Variants of a minibinder against a DM13 domain-containing protein

The target is a DM13 domain-containing protein from Microbacteriaceae.

Target sequence: MSAFEQQLPLTGQFVTQSTETVGSVEIARDSDGTIKATLTDFSTGTSPNLRLYLNEGGLVTNADGAWTTDAGRSYEIAPVMASASPQEVEIPGSNFMNEIHSVTVVDYTSPDFLHFGSAPLG

Starting binder sequence: QFPLDGGMPPEEAAEYFLAMLRVAFKTNGVSPEEQERVLAEVAEKPSGEERFFLARKYRHEIEARQ

This is the structural model for those sequences.
């Protein structure tokens, strides 16, 4: 069982980064063994290409007081819908992941790849 | 930012994105014939970096259908 799998369940509340992002997230194993992120009361900015990322780093503030993720790998998980709530996102490849400490909604749009918002996970 | 940029070695990143590509096949009902062709094309690339980029490209293309 990977370090990520041993942490489950995880929960968190989104904080805004580049674009207002609200809602909660739970990452848990279903009865069939599938690992899913469930986004509840979730809303973020509109983009045709939003993706969920899991991060080894937790949330920290930078010198300007803005939220950023600490050092570590980030794992691209799946597309996410900006305002569909509740929504479930399957997390495949859990066996590859180290300890996870945050989740980020990324606007996967070149060249900026803006981080819309993140949730610290505990 | 992305697994490769976050210090993941290219061979490891390739394996991760191959796993994601297989989930995309399942989720989007991709035919067994297309699955086999795509996986074979990725496997033909000689480096982990090339396999990573191609697997990610196909995953994104499949996810964009609809």
């Amino acid at each position: 069982m990977s370090a990520f799998e041993q942490q489950l369940p995880l929960t968190g509340q989104f904080v805004t980064q580049s674009t207002e992002t609200v809602g909660s997230v739970e990452i848990a194993r279903d009865s069939d063994g599938t690992i899913k992120a469930t986004l509840t009361d979730f809303s973020t900015g509109t983009s045709p290409n939003l993706r969920l990322y899991l991060n080894e780093g937790g949330l920290v503030t930078n010198a300007d007081g803005a939220w950023t993720t600490d050092a570590g790998r980030s794992y691209e998980i799946a597309p996410v819908m900006a305002s569909a709530s509740p929504q479930e996102v399957e997390i495949p490849g859990s066996n590859f992941m180290n300890e996870i400490h945050s989740v980020t909604v990324v606007d996967y749009t070149s060249p900026d790849f803006l981080h819309f918002g993140s949730a610290p996970l505990g | 930012q992305f697994p490769l940029d976050g210090g993941m070695p290219p061979e490891e990143a390739a394996e991760y994105f191959l796993a994601m590509l297989r989930v995309a096949f399942k989720t989007n009902g991709v035919s067994p014939e297309e699955q086999e062709r795509v996986l074979a094309e990725v496997a033909e690339k000689p480096s982990g970096e090339e396999r990573f980029f191609l697997a990610r490209k196909y995953r994104h293309e499949i996810e964009a259908r609809q």

All structures and binding effects described here are predicted by computation, and none has been measured.

Round 1 tests Phe2Val, in the binder's N-terminal loop, and the calculation has no clear preference between it and the starting design. Phe2 rests against target Tyr108 and Phe113, whereas the smaller valine keeps no lasting contact with the target. Since the loss costs little, this aromatic packing seems to contribute little. The starting sequence remains the working design.

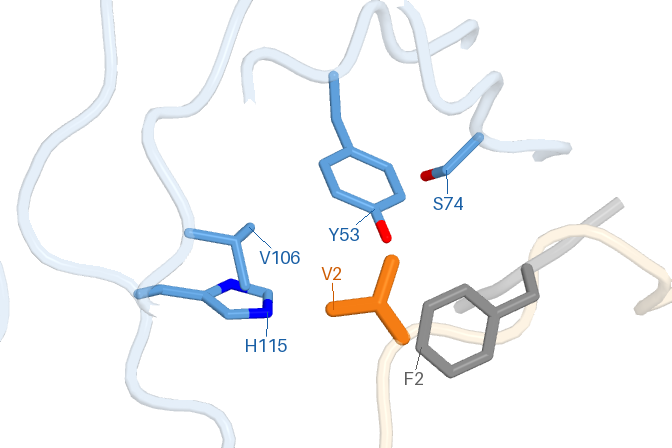
Phe2Val near target Tyr53, Ser74, Val106 and His115, with the old binder laid onto the new pose, the old side chain gray, the new one orange and target residues blue. Dashes in these pictures mark polar contacts in a single prediction; a bond that most other predictions lack is treated as absent in the text.

In round 2, Met20Gln in helix 1 leaves the binder about as likely to bind, by the model, and is not kept. Glutamine preserves the packing against target Pro92 and adds a hydrogen bond to the backbone of target Glu76. Binder Tyr16 gains contact with target Gly93 and Met97. Target Arg73 picks up a backbone hydrogen bond with binder Gly6 but loses binder Met8 and its salt bridge to binder Glu12, so gains and losses may cancel.

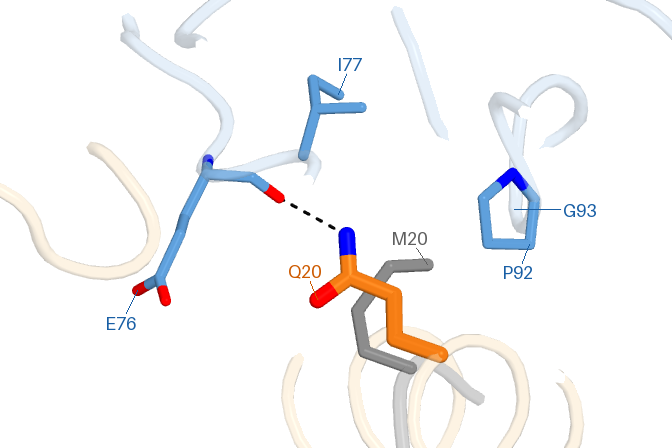
Met20Gln with target Glu76, Ile77, Pro92 and Gly93.

Pro3Asp, the edit in round 3, is expected neither to help nor to hurt. The loop proline only grazes target Ser74 and Glu76, while the aspartate lies against target Tyr108. That new contact brings no evident advantage, and the working design keeps Pro3.

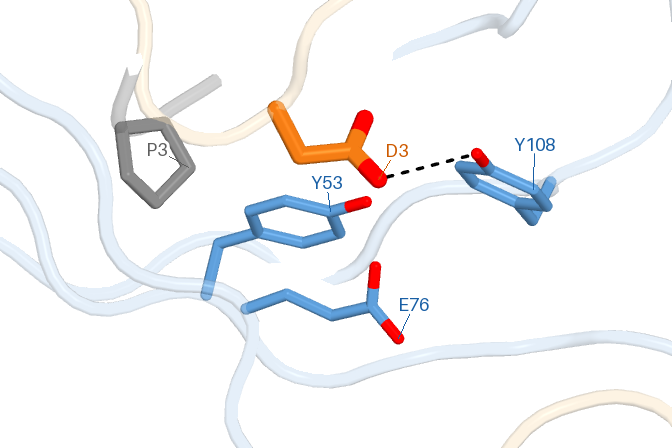
Pro3Asp with target Tyr53, Glu76 and Tyr108, the old binder overlaid on the new pose.

Round 4 tries Phe2Pro, which the calculation rates about level with the working design. Proline's ring sits against target Tyr108 and Phe113, as the phenyl ring does. Keeping these contacts with proline and losing them with valine come out alike, suggesting that position 2 is permissive. Phe2 stays.

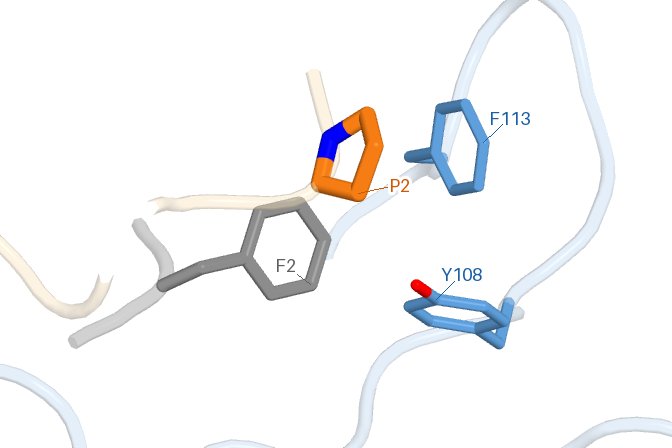
Phe2Pro with target Tyr108 and Phe113, the old binder superposed on the new pose.

In round 5, Glu63Asp in helix 3 is strongly favored by the calculation. Both acids form a salt bridge with target Arg51 and lie against target Pro79, so the partners are unchanged although aspartate is a methylene shorter. Elsewhere, binder Tyr16 gains packing with target Gly93 and Met97, and binder Met20 with target Glu76. Binder Met8 leaves target Arg73, and binder Arg59 loses its salt bridge to target Glu76. The shorter acid may hold the same charge pair with less flexibility and let helix 1 seat more closely, though the contacts do not fully explain so large a gain. Asp63 enters the working design.

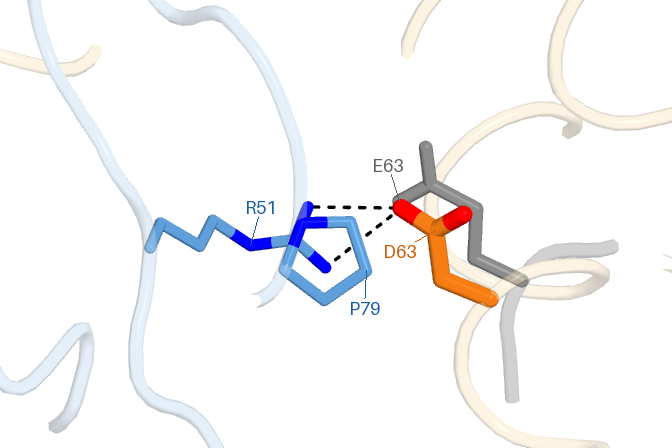
Glu63Asp beside target Arg51 and Pro79.

Round 6 places Arg59Pro in helix 3, with no appreciable change in predicted binding. Arg59 donates a hydrogen bond to the backbone of target Ile77 but also holds its positive charge near target Arg51. Proline does neither and makes no stable target contact. Binder Leu4 replaces Met8 against target Tyr75, and binder Tyr16 reaches target Pro92. Relief from repulsion may be offset by proline's poor fit in a helix. The edit is not adopted.

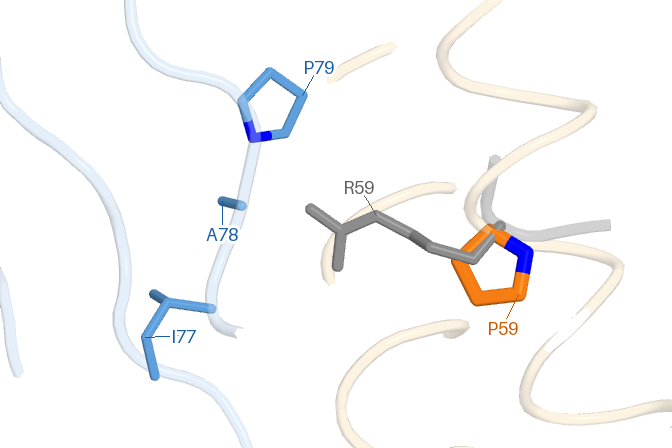
Arg59Pro with target Ile77, Ala78 and Pro79.

Glu12Trp, in round 7, makes the design less likely to bind, by the model. In the working design this helix 1 glutamate lies against target Phe96, and tryptophan does the same, so the large ring gains no new partner. The contacts leave the decline unexplained, although losing a negative charge within reach of target Arg73 could contribute. Glu12 is retained.

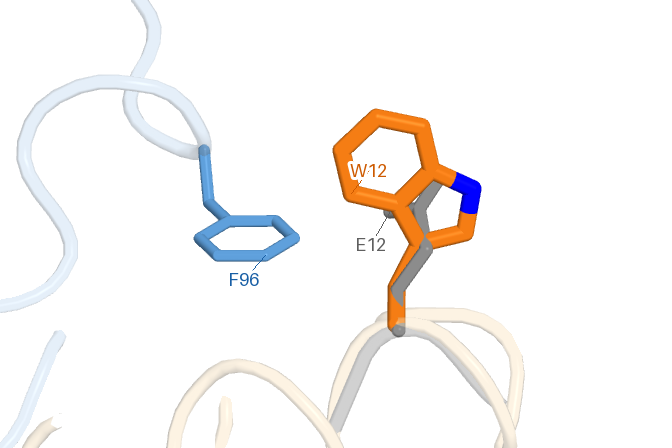
Glu12Trp next to target Phe96.

Round 8 tests Arg59Val, which is expected to help. Valine gives up the hydrogen bond to target Ile77 and only brushes target Arg51, but it removes the like charge beside that residue. Binder Tyr16 gains packing with target Pro92, while binder His60 loses packing with Arg51. Proline also removes the charge, without benefit, so the advantage plausibly lies in doing so while keeping the backbone hydrogen bonding of the helix. The working design now carries Arg59Val/Glu63Asp.

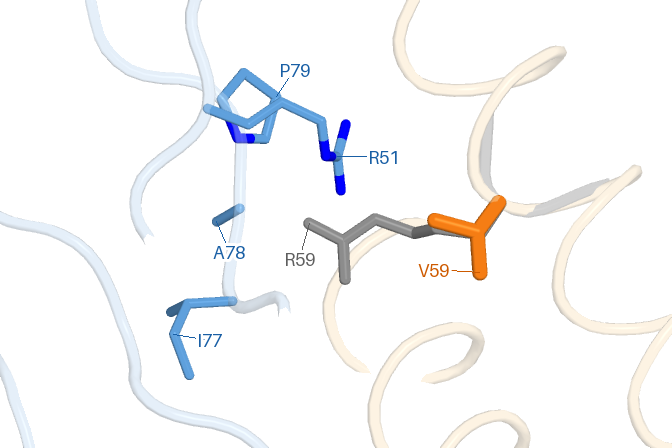
Arg59Val among target Arg51, Ile77, Ala78 and Pro79.

In round 9, Asp5Ile is neither favored nor disfavored by the calculation. Asp5 has no persistent partner on the target, and isoleucine adds a nonpolar contact with target Tyr75. As at positions 2 and 3, changing what the N-terminal loop touches appears to matter little, and the edit is dropped.

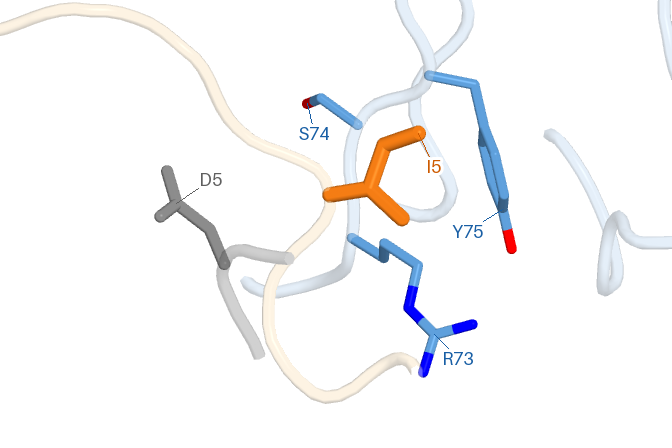
Asp5Ile with target Arg73, Ser74 and Tyr75, the old binder placed on the new pose.

His60Val, in helix 3, is tried in round 10 and is expected to hurt badly. His60 forms a hydrogen bond with target Glu76 and fits against both that residue and target Tyr108. Valine's side chain cannot make the bond and scarcely reaches Tyr108. Binder Phe2 also loses Tyr108, and binder Tyr16 loses target Pro92. A likely cost is that the Glu76 carboxylate is deprived of a polar partner within the interface. His60 stays.

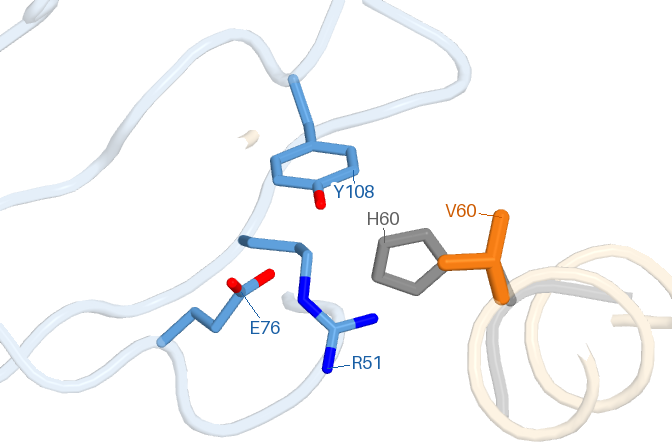
His60Val with target Arg51, Glu76 and Tyr108.

Round 11 makes the edit Gln66Leu at the binder's C-terminus, and the model finds binding about as likely as before. Glutamine and leucine each make only glancing contact with target Pro79. Greater hydrophobicity seems to offer little at this peripheral position, so the working design is unchanged.

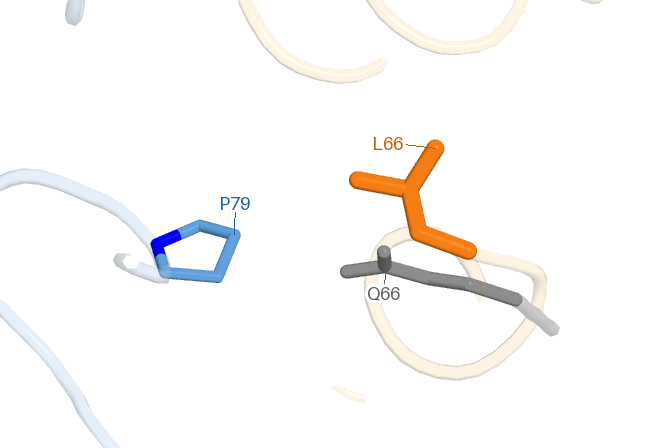
Gln66Leu near target Pro79.

In round 12, the calculation is essentially indifferent to Val23His in helix 1. Histidine keeps valine's packing against target Glu90 and Pro92 and adds a hydrogen bond to Glu90. Target Arg73 trades its hydrogen bond with binder Gly6 for packing with binder Met8 and a salt bridge with binder Glu12, which leaves target Phe96. Binder His60 regains target Arg51, while binder Tyr16 loses Pro92. The new bond may only repay the cost of taking polar groups out of water. Val23 is retained.

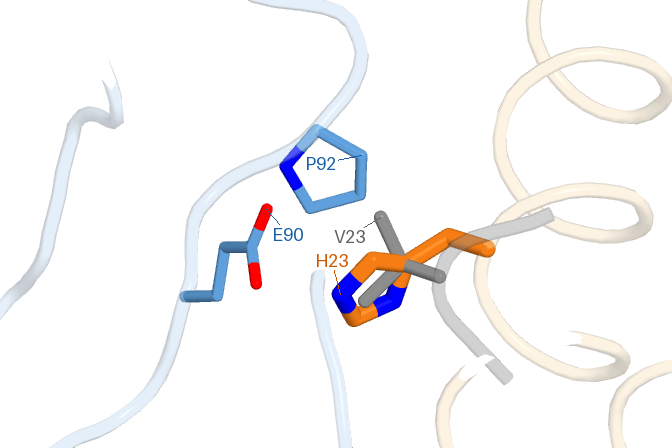
Val23His beside target Glu90 and Pro92.

Round 13 tests His60Gln, which is strongly disfavored by the calculation and is not kept. Glutamine forms a hydrogen bond with target Tyr108, but histidine's bond to target Glu76 and its packing on both residues disappear. As with valine, binder Phe2 loses Tyr108 and binder Tyr16 loses target Pro92. Polarity alone therefore appears insufficient, and the site seems to need the shape and hydrogen-bond geometry of the imidazole ring.

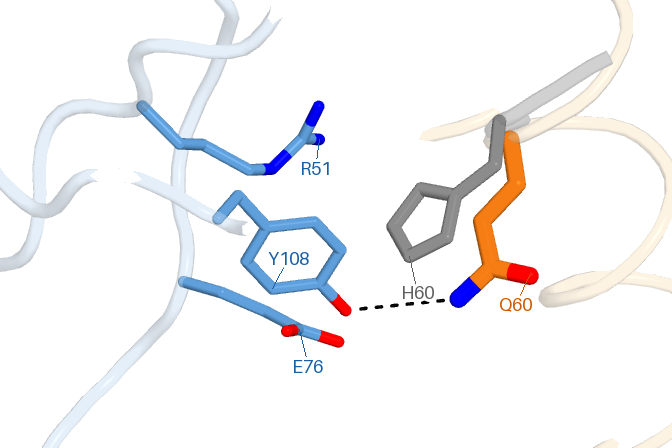
His60Gln with target Arg51, Glu76 and Tyr108.

With Met20Trp, in round 14, the design is far less likely to bind, by the model. Tryptophan retains methionine's contacts with target Glu76 and Pro92, and it both presses against target Ile77 and bonds to its backbone. However, binder Gly6 loses its hydrogen bond with target Arg73, and binder Tyr16 leaves Pro92. The bulky indole may crowd the space between helix 1 and the target's strand, outweighing the added contacts. The edit is discarded.

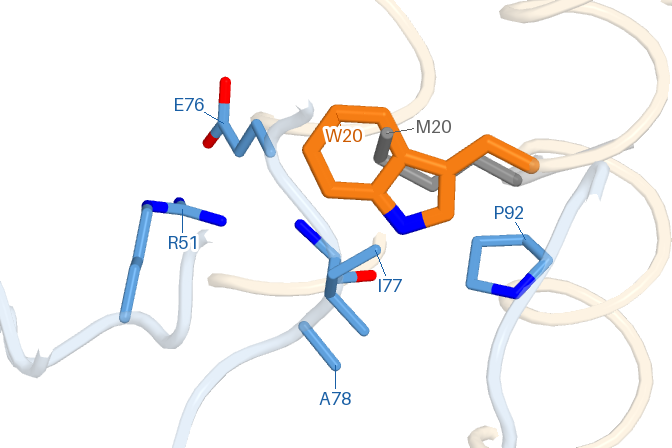
Met20Trp among target Arg51, Glu76, Ile77, Ala78 and Pro92.

Round 15 introduces Glu15Tyr in helix 1, and it is expected to hurt considerably. Glutamate and tyrosine both lie against target Phe96, so the contacts do not account for the drop. Together with Glu12Trp, the result suggests that an aromatic ring is a poor replacement for either acid bordering Phe96. The working design keeps Glu15.

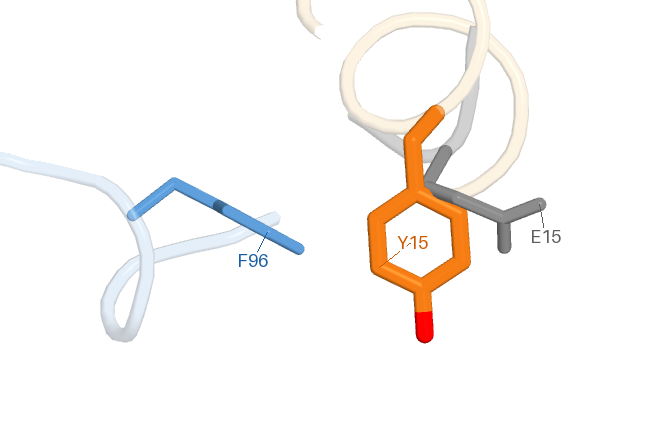
Glu15Tyr next to target Phe96.

In round 16, the calculation disfavors Val23Thr. Threonine is close to valine in size but has a hydroxyl in place of a methyl group. It stays against target Glu90 and loses target Pro92, which binder Tyr16 also leaves. Since histidine keeps the Pro92 contact and is tolerated, the loss of that packing at position 23 is a likelier cause than polarity itself. Val23 stays.

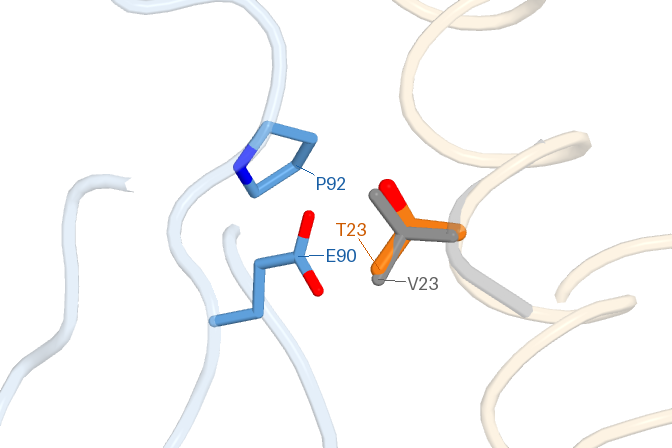
Val23Thr with target Glu90 and Pro92.

Met20Val, in round 17, makes the design more likely to bind, by the model. Valine keeps the contact with target Pro92 and gives up the one with target Glu76. Binder Met8 regains target Arg73, while binder Gly6 loses its bond to Arg73 and binder Tyr16 leaves Pro92. The same losses accompany tryptophan, so they are unlikely to decide either outcome. Size fits the series better: compact valine is preferred, methionine and glutamine are comparable, and tryptophan fares much worse. Val20 joins the working design.

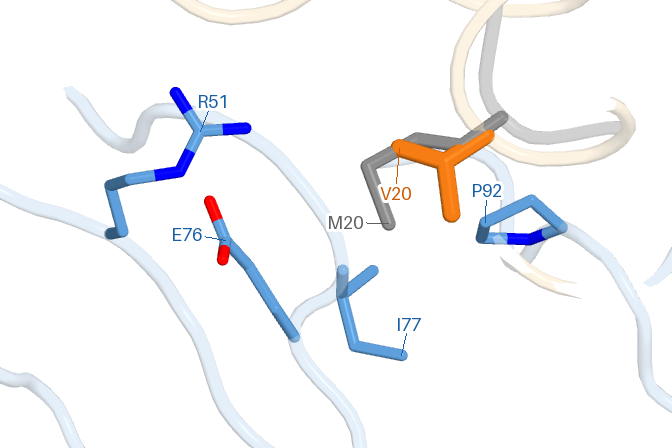
Met20Val with target Arg51, Glu76, Ile77 and Pro92.

Round 18 tests Gln66Met, which is expected to make little difference. Glutamine's faint contact with target Pro79 disappears, and methionine finds no consistent partner. As with leucine, the terminal residue seems too loosely engaged to matter, and Gln66 remains.

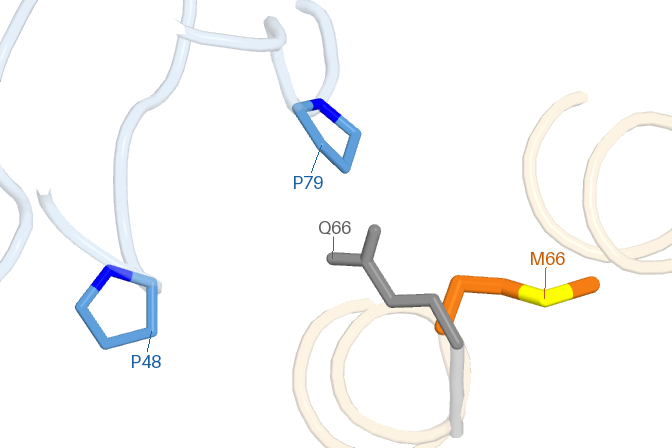
Gln66Met near target Pro48 and Pro79.

The best variant of the series carries Met20Val/Arg59Val/Glu63Asp. The calculation strongly favors it over the starting design, and its interface is predicted with confidence.

Final binder sequence: QFPLDGGMPPEEAAEYFLAVLRVAFKTNGVSPEEQERVLAEVAEKPSGEERFFLARKYVHEIDARQ

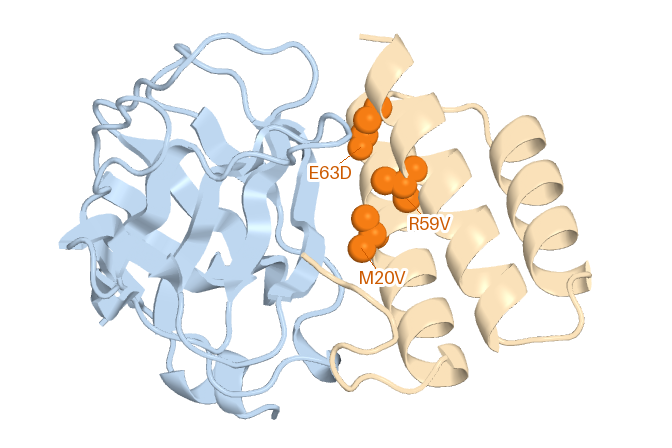
The whole final complex, with the target pale blue, the binder pale orange and the side chains that differ from the start as orange spheres.

Overall, the predictions favor a binder whose helix 3 complements the charges of target Arg51 and Glu76. Position 60 calls for histidine, which bonds to Glu76 and fits against Arg51 and target Tyr108. Position 63 is better served by aspartate than by glutamate for the salt bridge to Arg51. At position 59, a small uncharged side chain such as valine is preferred to arginine, while proline brings no gain.

On helix 1, the predictions favor a compact nonpolar residue at position 20 and a side chain at position 23 that maintains contact with target Pro92, and valine serves at both. Glutamate is preferred to the aromatics tried at positions 12 and 15, beside target Phe96, and Glu12 also pairs with target Arg73. Binder Tyr16 lies among target Tyr75, Gly93, Phe96 and Met97 and bonds to the Glu76 backbone. Binder Met8 meets Arg73 and Tyr75, binder Phe17 meets Glu76, and binder Lys26 pairs with target Glu90. Positions 8, 16, 17 and 26 are not varied, so their importance is inferred from the modelled structure alone.

The predictions weigh against replacing His60, putting bulky aromatics at binder positions 12, 15 or 20, and losing the Pro92 packing at position 23. They are largely indifferent to the edits tried in the N-terminal loop and at the C-terminus, and an added contact does not by itself make predicted binding stronger.